# Fitting a minibinder to the helices of CbpM

How can a small protein cover a patch of leucine, isoleucine and methionine side chains that is bordered by charged groups? Burying nonpolar surface is favorable, but stripping water from a charge is costly unless a partner takes its place. This is the problem posed by the chaperone modulator CbpM from Alcaligenaceae.

Target sequence: MKSMTVYSAVSVDDHAPVSVHELARLCDQQLEWVITLVHEGVLNLDLQGEPDKWVFESHYVGRARQVSRLQRDFDVNLEAAALMTDLMEEIRALRAQLGR

Starting binder, 86 residues in four helices: MSEEERKEFAREIAELFKELAEAIESGASYSELKDIYQRIREALRKHPEFADDFAEVLENVPTTPFLRHPKKLFYALAEAFEELAS

Backbone model:
């Protein structure tokens, strides 16, 4: 039996920030998908200007990859995948506060 | 902590997950879904003593039967909290 936390177990090492093109590649998605993530507020970023100038720190890379996995594995729309990601992050935060 | 307070919490959470499922069905934006989700977070903030119950329900609702059926997953979450309230 799989739980929601299985999809949040992947660790992402701290690395240099990535461009929009690198993020799309890491998520196995098109550039337009990443632009949509930013415009829909899925990453909680208010980025301005040309997408080619955007940089994404490692926390946002992990979140974007999780959303992409959920879209593929559950065949859900972006909004639902983002919400499922929020729930998984909440579980991790709650468990950390409770000491497991 | 009183069993009645736990049941009231579970009922509130169940209604909010039902509202989420209905919003997903109606094509709500992520911003609109987040508004409902924040109300779930507010309920948790008011009752941190139920955080373990909340996490346990989320972790134990099986996800495999709801692949390709996201509204059914959120309705199943609502049902799980209704069971906690019964």
């Amino acid at each position: 039996m799989k739980s929601m936390t299985v999809y949040s177990a992947v660790s992402v090492d701290d690395h240099a920030p990535v461009s929009v093109h690198e993020l799309a590649r890491l998520c196995d998605q098109q550039l337009e998908w990443v632009i949509t993530l930013v415009h829909e507020g899925v990453l909680n970023l208010d980025l301005q200007g040309e997408p080619d100038k955007w940089v994404f720190e490692s926390h946002y890379v992990g979140r974007a990859r999780q959303v992409s996995r959920l879209q593929r594995d559950f065949d859900v729309n972006l909004e639902a995948a983002a919400l499922m990601t929020d729930l998984m992050e909440e579980i991790r935060a709650l468990r950390a506060q409770l000491g497991r | 902590m009183s069993e009645e307070e736990r049941k009231e919490f579970a009922r509130e959470i169940a209604e909010l997950f039902k509202e989420l499922a209905e919003a997903i069905e109606s094509g709500a934006s992520y911003s609109e879904l987040k508004d409902i989700y924040q109300r779930i977070r507010e309920a948790l903030r008011k009752h941190p003593e139920f955080a373990d119950d909340f996490a346990e329900v989320l972790e134990n609702v099986p996800t495999t039967p709801f692949l390709r059926h996201p509204k059914k997953l959120f309705y199943a979450l609502a049902e799980a909290f209704e069971e906690l309230a019964s």

Every structure and binding outcome here is computed, not measured. Each design is compared with the parent sequence, the best so far, and all replacements are in the binder.

## Arg68→Glu/Leu77→Lys

Would these replacements disrupt binding? Yes, binding is predicted to suffer. Loop residue Arg68 loses its salt bridge to target Asp75, which glutamate would tend to repel. Position 77 has no steady contact either way, though its contribution cannot be separated.

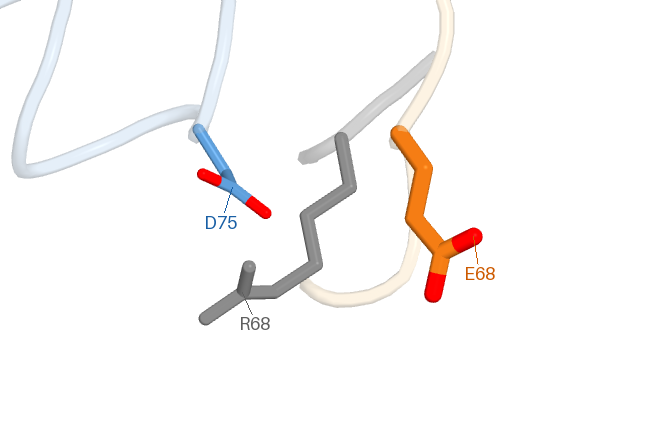
Arg68→Glu near Asp75, old binder overlaid on the new pose, with the old side chain gray, the new orange and target residues blue. The close-ups each come from a single predicted structure, whose polar contacts are dashed; the description keeps to bonds found in a majority of the models.

## Tyr37→Phe

Does this replacement weaken the interaction? No, the modelled interaction is essentially unaffected. The helix 2 ring still lies against target Leu83, Asp86 and Leu87, so the lost hydrogen bond to the Asp86 backbone seems dispensable. The parent sequence stays.

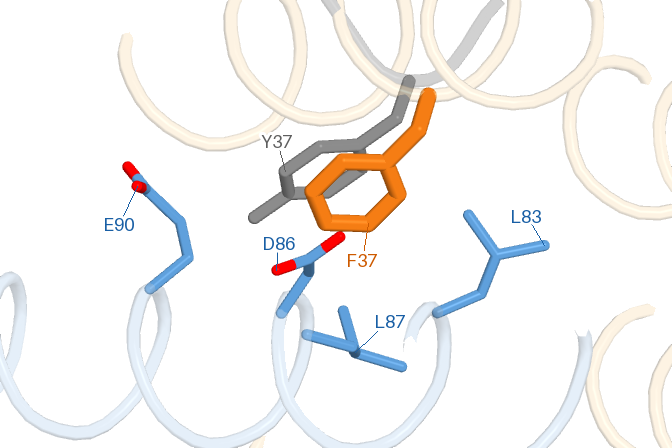
Tyr37→Phe with target Leu83, Asp86, Leu87 and Glu90.

## Ile24→Glu

Should I expect a boost in binding? No, expect little change. In helix 1, Ile24 only grazes target Ala80, and glutamate remains similarly peripheral, perhaps keeping its charge in water. The binder shifts, exchanging some contacts for others, and the replacement is not kept.

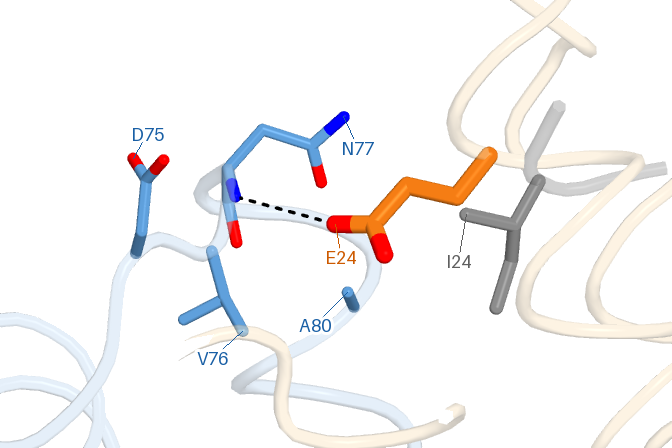
Ile24→Glu with target Asp75, Val76, Asn77 and Ala80.

## Leu20→Lys/Leu33→Ile/Phe66→Trp/Arg68→Glu

How does this design fare? Predicted binding is severely impaired, and no reliable arrangement of the complex emerges. In the parent sequence, Leu20 and Leu33 both touch target Leu83. Putting lysine against that nonpolar surface and reversing the charge at position 68 are plausible causes.

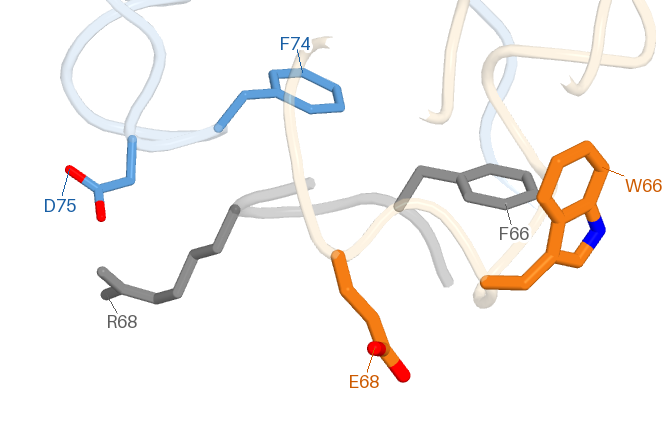
Phe66→Trp/Arg68→Glu overlaid on the earlier pose, with target Phe74 and Asp75.

## Asp52→Asn/Arg68→Leu

Would this pair disrupt binding? Yes, the prediction is for weaker binding. Asp52 in helix 3 gives up its salt bridge to target Arg95, and Arg68 its bridge to target Asp75. Leu68 settles against target Phe74, apparently without making up for the lost charge pairing.

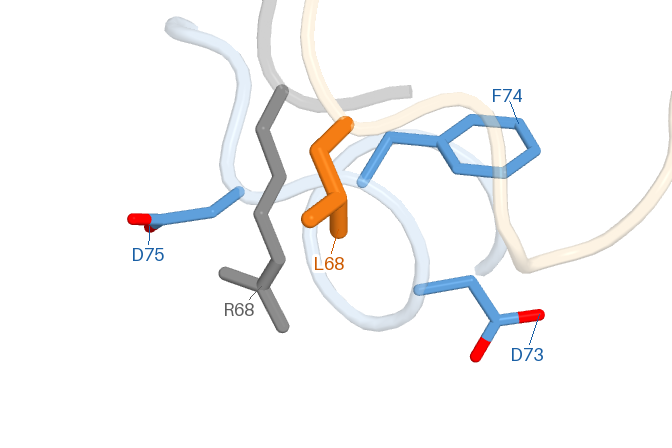
Arg68→Leu with target Asp73, Phe74 and Asp75.

## Ala51→Val

Does this replacement weaken the interaction? No, the modelled interaction tightens. From helix 3, alanine reaches only target Leu94, whereas valine also meets Ile91 and Arg95. Its extra methyl groups probably fill spare room along the target helix. This design becomes the parent sequence.

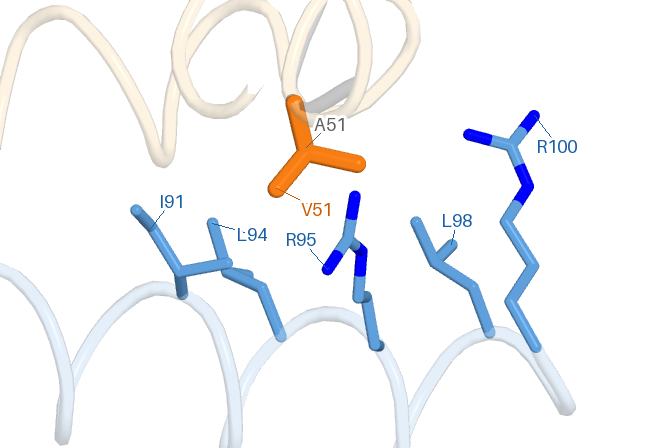
Ala51→Val with target Ile91, Leu94, Arg95, Leu98 and Arg100, old binder overlaid on the new pose.

## Leu44→Ile/Val51→Ile/Arg68→Gln/Leu77→Phe

Should I expect these replacements to boost binding? No, expect a decline. Ile44 keeps the contact with target Leu94, but Ile51 trades target Ile91 for Arg100. Gln68 lets go of target Asp75, and Phe77 finds no steady partner. The blame cannot be assigned to one replacement.

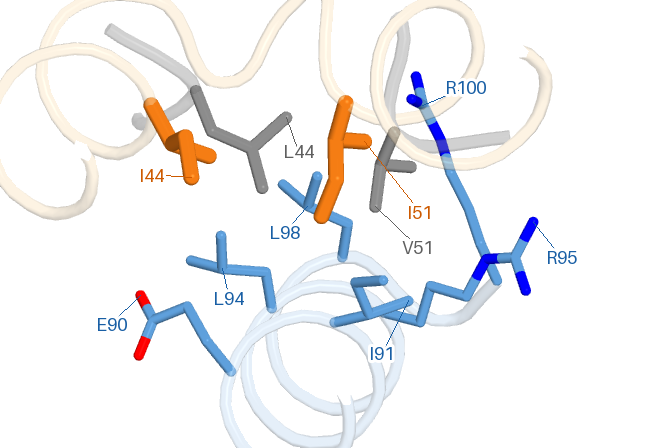
Val51→Ile/Leu44→Ile with target Glu90, Ile91, Leu94, Arg95, Leu98 and Arg100.

## Arg41→Ile

What is the binding outcome here? Binding is predicted to be impaired. Isoleucine in helix 2 still touches target Glu90 but cannot reproduce arginine's salt bridge. This lone replacement suggests that covering the carboxylate is a poor substitute for pairing with it.

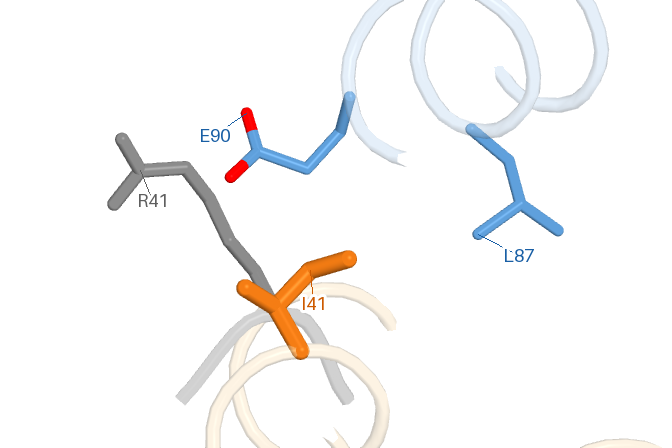
Arg41→Ile with target Leu87 and Glu90.

## Phe17→Asn/Leu33→Tyr

Would these replacements disrupt binding? Yes, computed binding falls sharply. Phe17 in helix 1 rests on target Leu87, a contact that small, polar asparagine loses. Tyr33 retains target Glu79 and Leu83, but binder Tyr30 loses its hydrogen bond to target Arg63.

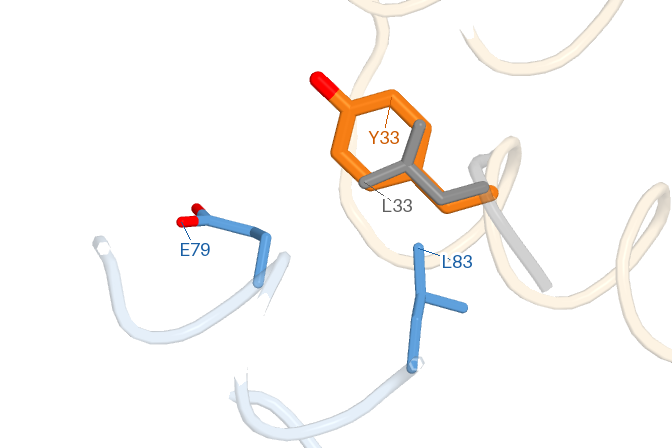
Leu33→Tyr with target Glu79 and Leu83.

## Leu33→Phe

Does this replacement weaken the interaction? Yes, it greatly weakens the modelled interaction. The ring adds target Ala80 to leucine's contacts, yet its helix 2 neighbor Tyr30 loses hydrogen bonds to target Arg63 and Asp86. As with tyrosine, a bulky ring at position 33 seems to unseat Tyr30.

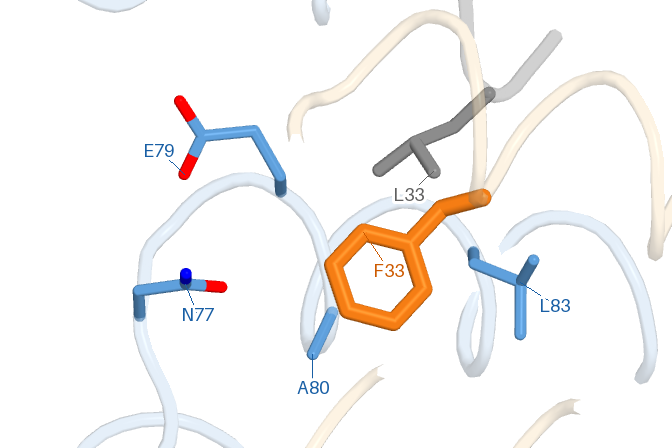
Leu33→Phe with target Asn77, Glu79, Ala80 and Leu83.

## Tyr30→Glu/Arg41→Pro

Should I expect this pair to boost binding? No, expect a steep decline. Tyr30 nestles among target Gly41, Val42, Glu79, Ala82 and Leu83, whereas glutamate brings a negative charge close to target Glu40 and Glu79. Pro41 forfeits the bridge to target Glu90 and may distort helix 2.

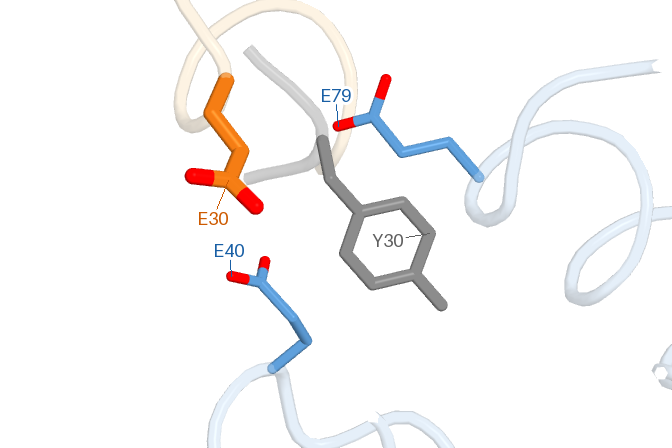
Tyr30→Glu with target Glu40 and Glu79, old binder overlaid on the new pose.

## Tyr37→His/Glu49→Gln/Val51→Gly/Asp52→Tyr

How does this combination fare? Predicted binding is heavily impaired. His37 no longer reaches target Leu87, Gly51 has no side chain to pack with, and Tyr52 exchanges salt bridges to target Arg95 and Arg100 for contact with Leu98. Gln49 loses only a glancing contact. The damage is probably cumulative.

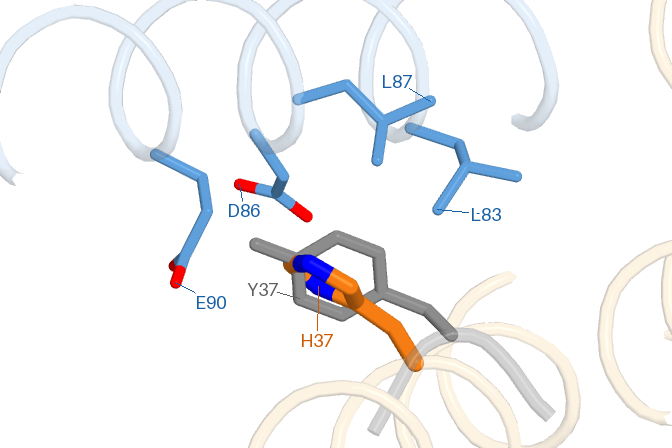
Tyr37→His with target Leu83, Asp86, Leu87 and Glu90.

## Tyr30→Ile/Tyr37→Arg/Arg45→Lys/Asp52→Tyr

Would these replacements disrupt binding? Yes, badly, according to the prediction. Ile30 keeps only target Glu79, and Arg37 only target Leu83. Lys45 drops the salt bridge to target Glu90, and Tyr52 those to target Arg95 and Arg100. The binder shifts, and its new backbone hydrogen bonds apparently do not compensate.

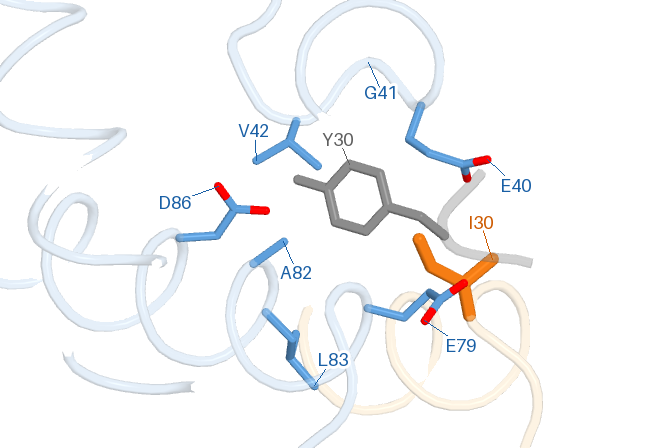
Tyr30→Ile with target Glu40, Gly41, Val42, Glu79, Ala82, Leu83 and Asp86.

## Phe74→Trp

Does this replacement weaken the interaction? Yes, the modelled interaction weakens. In helix 4, tryptophan keeps target Ala80, Leu83 and Met84 and adds Leu87, but binder Tyr37 loses target Leu83. Crowding is possible, though the contacts do not settle the cause.

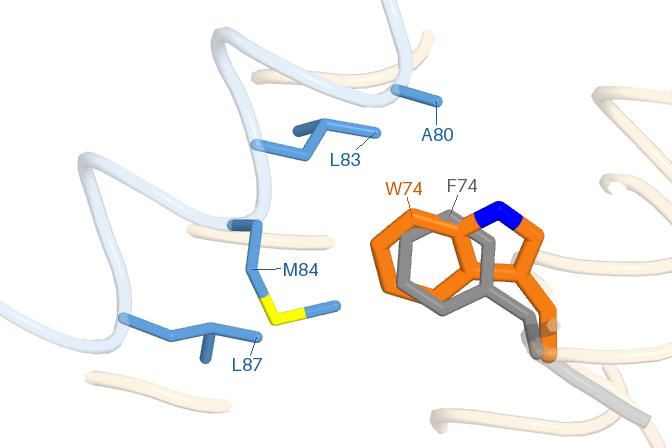
Phe74→Trp with target Ala80, Leu83, Met84 and Leu87.

## Ile40→Val/Glu59→His

Should I expect this pair to boost binding? Yes, a boost is predicted. In helix 3, Glu59 only brushes target Met4, Thr5 and Arg95, while histidine rests against Met4. Val40 in helix 2 skims target Leu87, as isoleucine does. These modest differences do not clearly explain the gain. Both replacements enter the parent sequence.

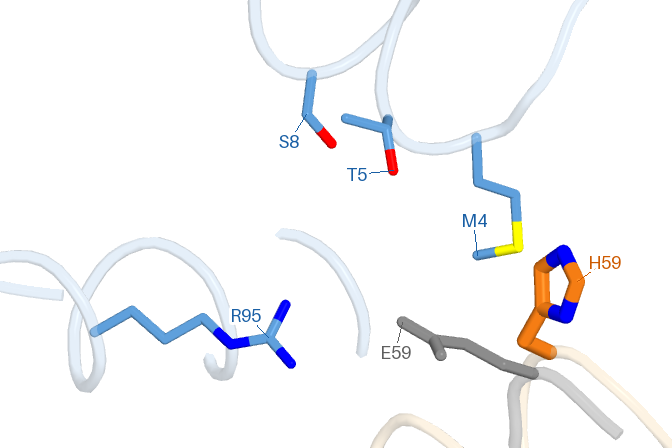
Glu59→His with target Met4, Thr5, Ser8 and Arg95.

## Tyr30→Arg/Arg41→Glu/Val51→Tyr/Ala55→Arg

What happens to binding in this design? It is predicted to deteriorate drastically, with no dependable placement of the binder. Judging from the parent sequence, Arg30 would approach target Arg63 and Glu41 would face target Glu90, both like-charge pairings. Tyr51 and Arg55 may also crowd target Ile91.

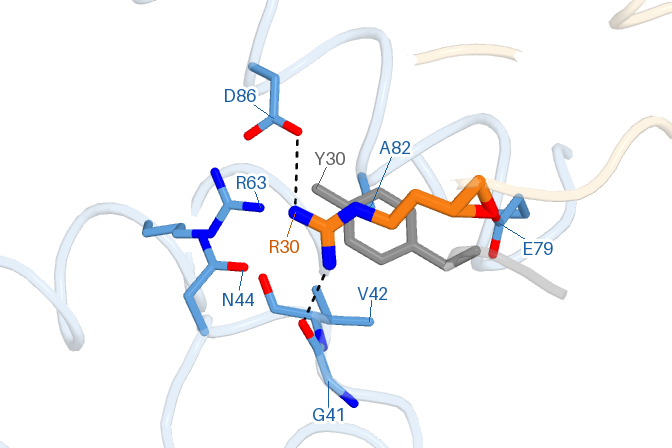
Tyr30→Arg with target Gly41, Val42, Asn44, Arg63, Glu79, Ala82 and Asp86.

## Pro48→Arg/Glu49→Ala/Val51→Ala/Arg68→Lys

Would these replacements disrupt binding? Yes, a large loss is predicted. Ala51 gives up valine's close fit against target Ile91, Leu94 and Arg95, and Lys68 lacks arginine's hydrogen bond to the target Asp73 backbone. Loop residues Arg48 and Ala49 offer little contact, and the binder shifts. Losing proline may also loosen that loop.

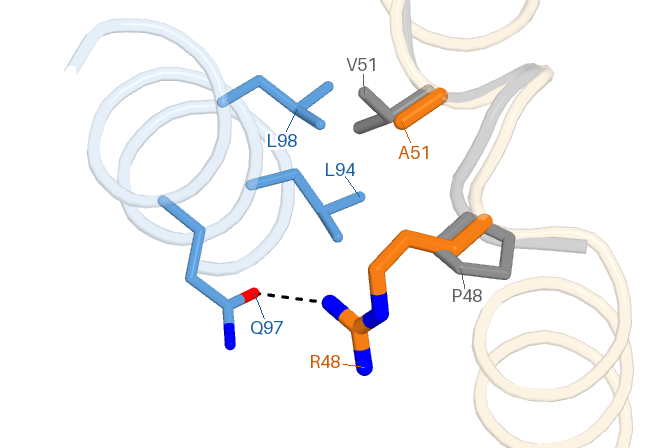
Val51→Ala/Pro48→Arg with target Leu94, Gln97 and Leu98, old binder overlaid on the new pose.

## Ile24→Leu/Lys34→Arg/Tyr37→Phe/His59→Asp

Do these replacements weaken the interaction? No, the computed interaction tightens. As the binder shifts, Leu24 turns glancing contacts with target Ala80 and Leu83 into close packing, and Asp59 trades target Met4 for a salt bridge to Arg95. Phe37 adds contact with target Glu90, while Arg34, like lysine, just grazes target Gly41. Positions 24 and 59 are plausible contributors, but neither is isolated. This design becomes the parent sequence.

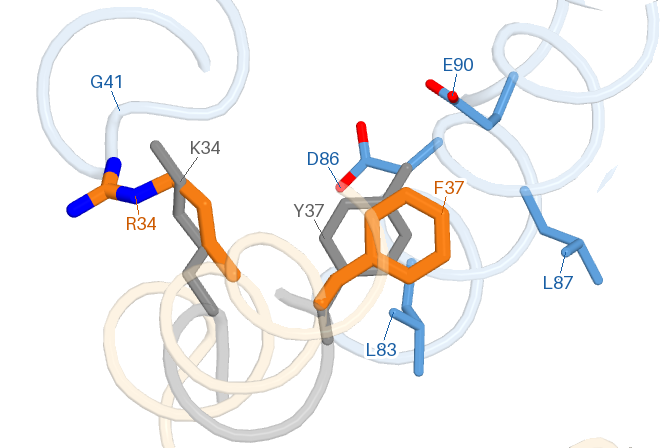
Tyr37→Phe/Lys34→Arg with target Gly41, Leu83, Asp86, Leu87 and Glu90.

## Leu20→Ile/Leu33→Ser/Arg41→Gln/Leu44→Ile

Should I expect these replacements to boost binding? No, expect a decline. Ile20 draws back from target Leu83, Ser33 loses target Glu79, and Ile44 moves from target Leu94 to Ile91 as the binder shifts. Gln41 offers target Glu90 a hydrogen bond in place of a salt bridge, consistent with a preference for positive charge there.

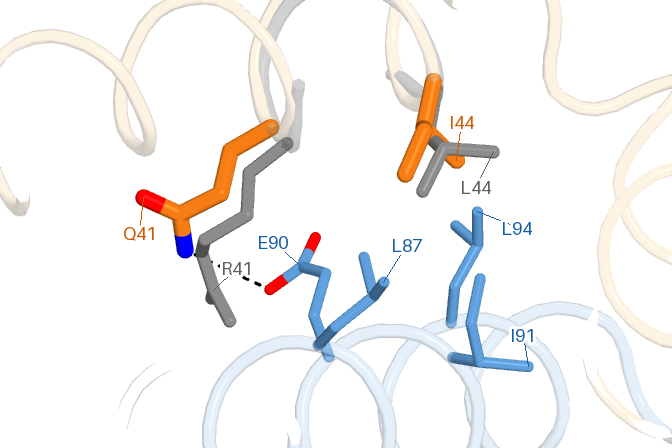
Leu44→Ile/Arg41→Gln with target Leu87, Glu90, Ile91 and Leu94, old binder overlaid on the new pose.

## What does CbpM want from a binder?

The best design carries Ile24→Leu/Lys34→Arg/Tyr37→Phe/Ile40→Val/Ala51→Val/Glu59→Asp. It is predicted to bind far better than the starting sequence, with a confidently modelled interface.

Final sequence: MSEEERKEFAREIAELFKELAEALESGASYSELRDIFQRVREALRKHPEFVDDFAEVLDNVPTTPFLRHPKKLFYALAEAFEELAS

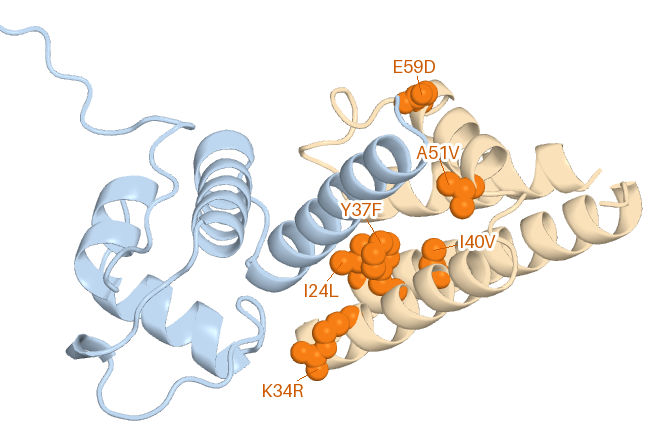
The final complex, with the target pale blue, the binder pale orange and side chains that differ from the start as orange spheres.

The predictions favor well-fitted nonpolar side chains along the target helix from Ala80 to Leu98. Binder Leu20, Leu24, Leu33, Phe37 and Phe74 surround target Leu83, binder Leu58 covers target Leu87 and Ile91, and binder Leu44, Val51 and Phe54 meet target Leu94. Valine does better than alanine at position 51, and either tyrosine or phenylalanine serves at 37.

At the margins, they favor complementary polar groups. Binder Tyr30 hydrogen-bonds to target Arg63 and Asp86, and binder Arg41 pairs with target Glu90. Binder Asp52 and Asp59 answer target Arg100 and Arg95, although position 59 also accommodates histidine. Arginine appears preferable at 68, beside target Asp73 and Phe74, though it is never replaced alone.

The predictions argue against aromatic rings at binder position 33, tryptophan at 74 and removing the charge at 41. With less certainty, because other replacements accompany them, they also disfavor losing Tyr30, shrinking Val51 and bringing like charges together.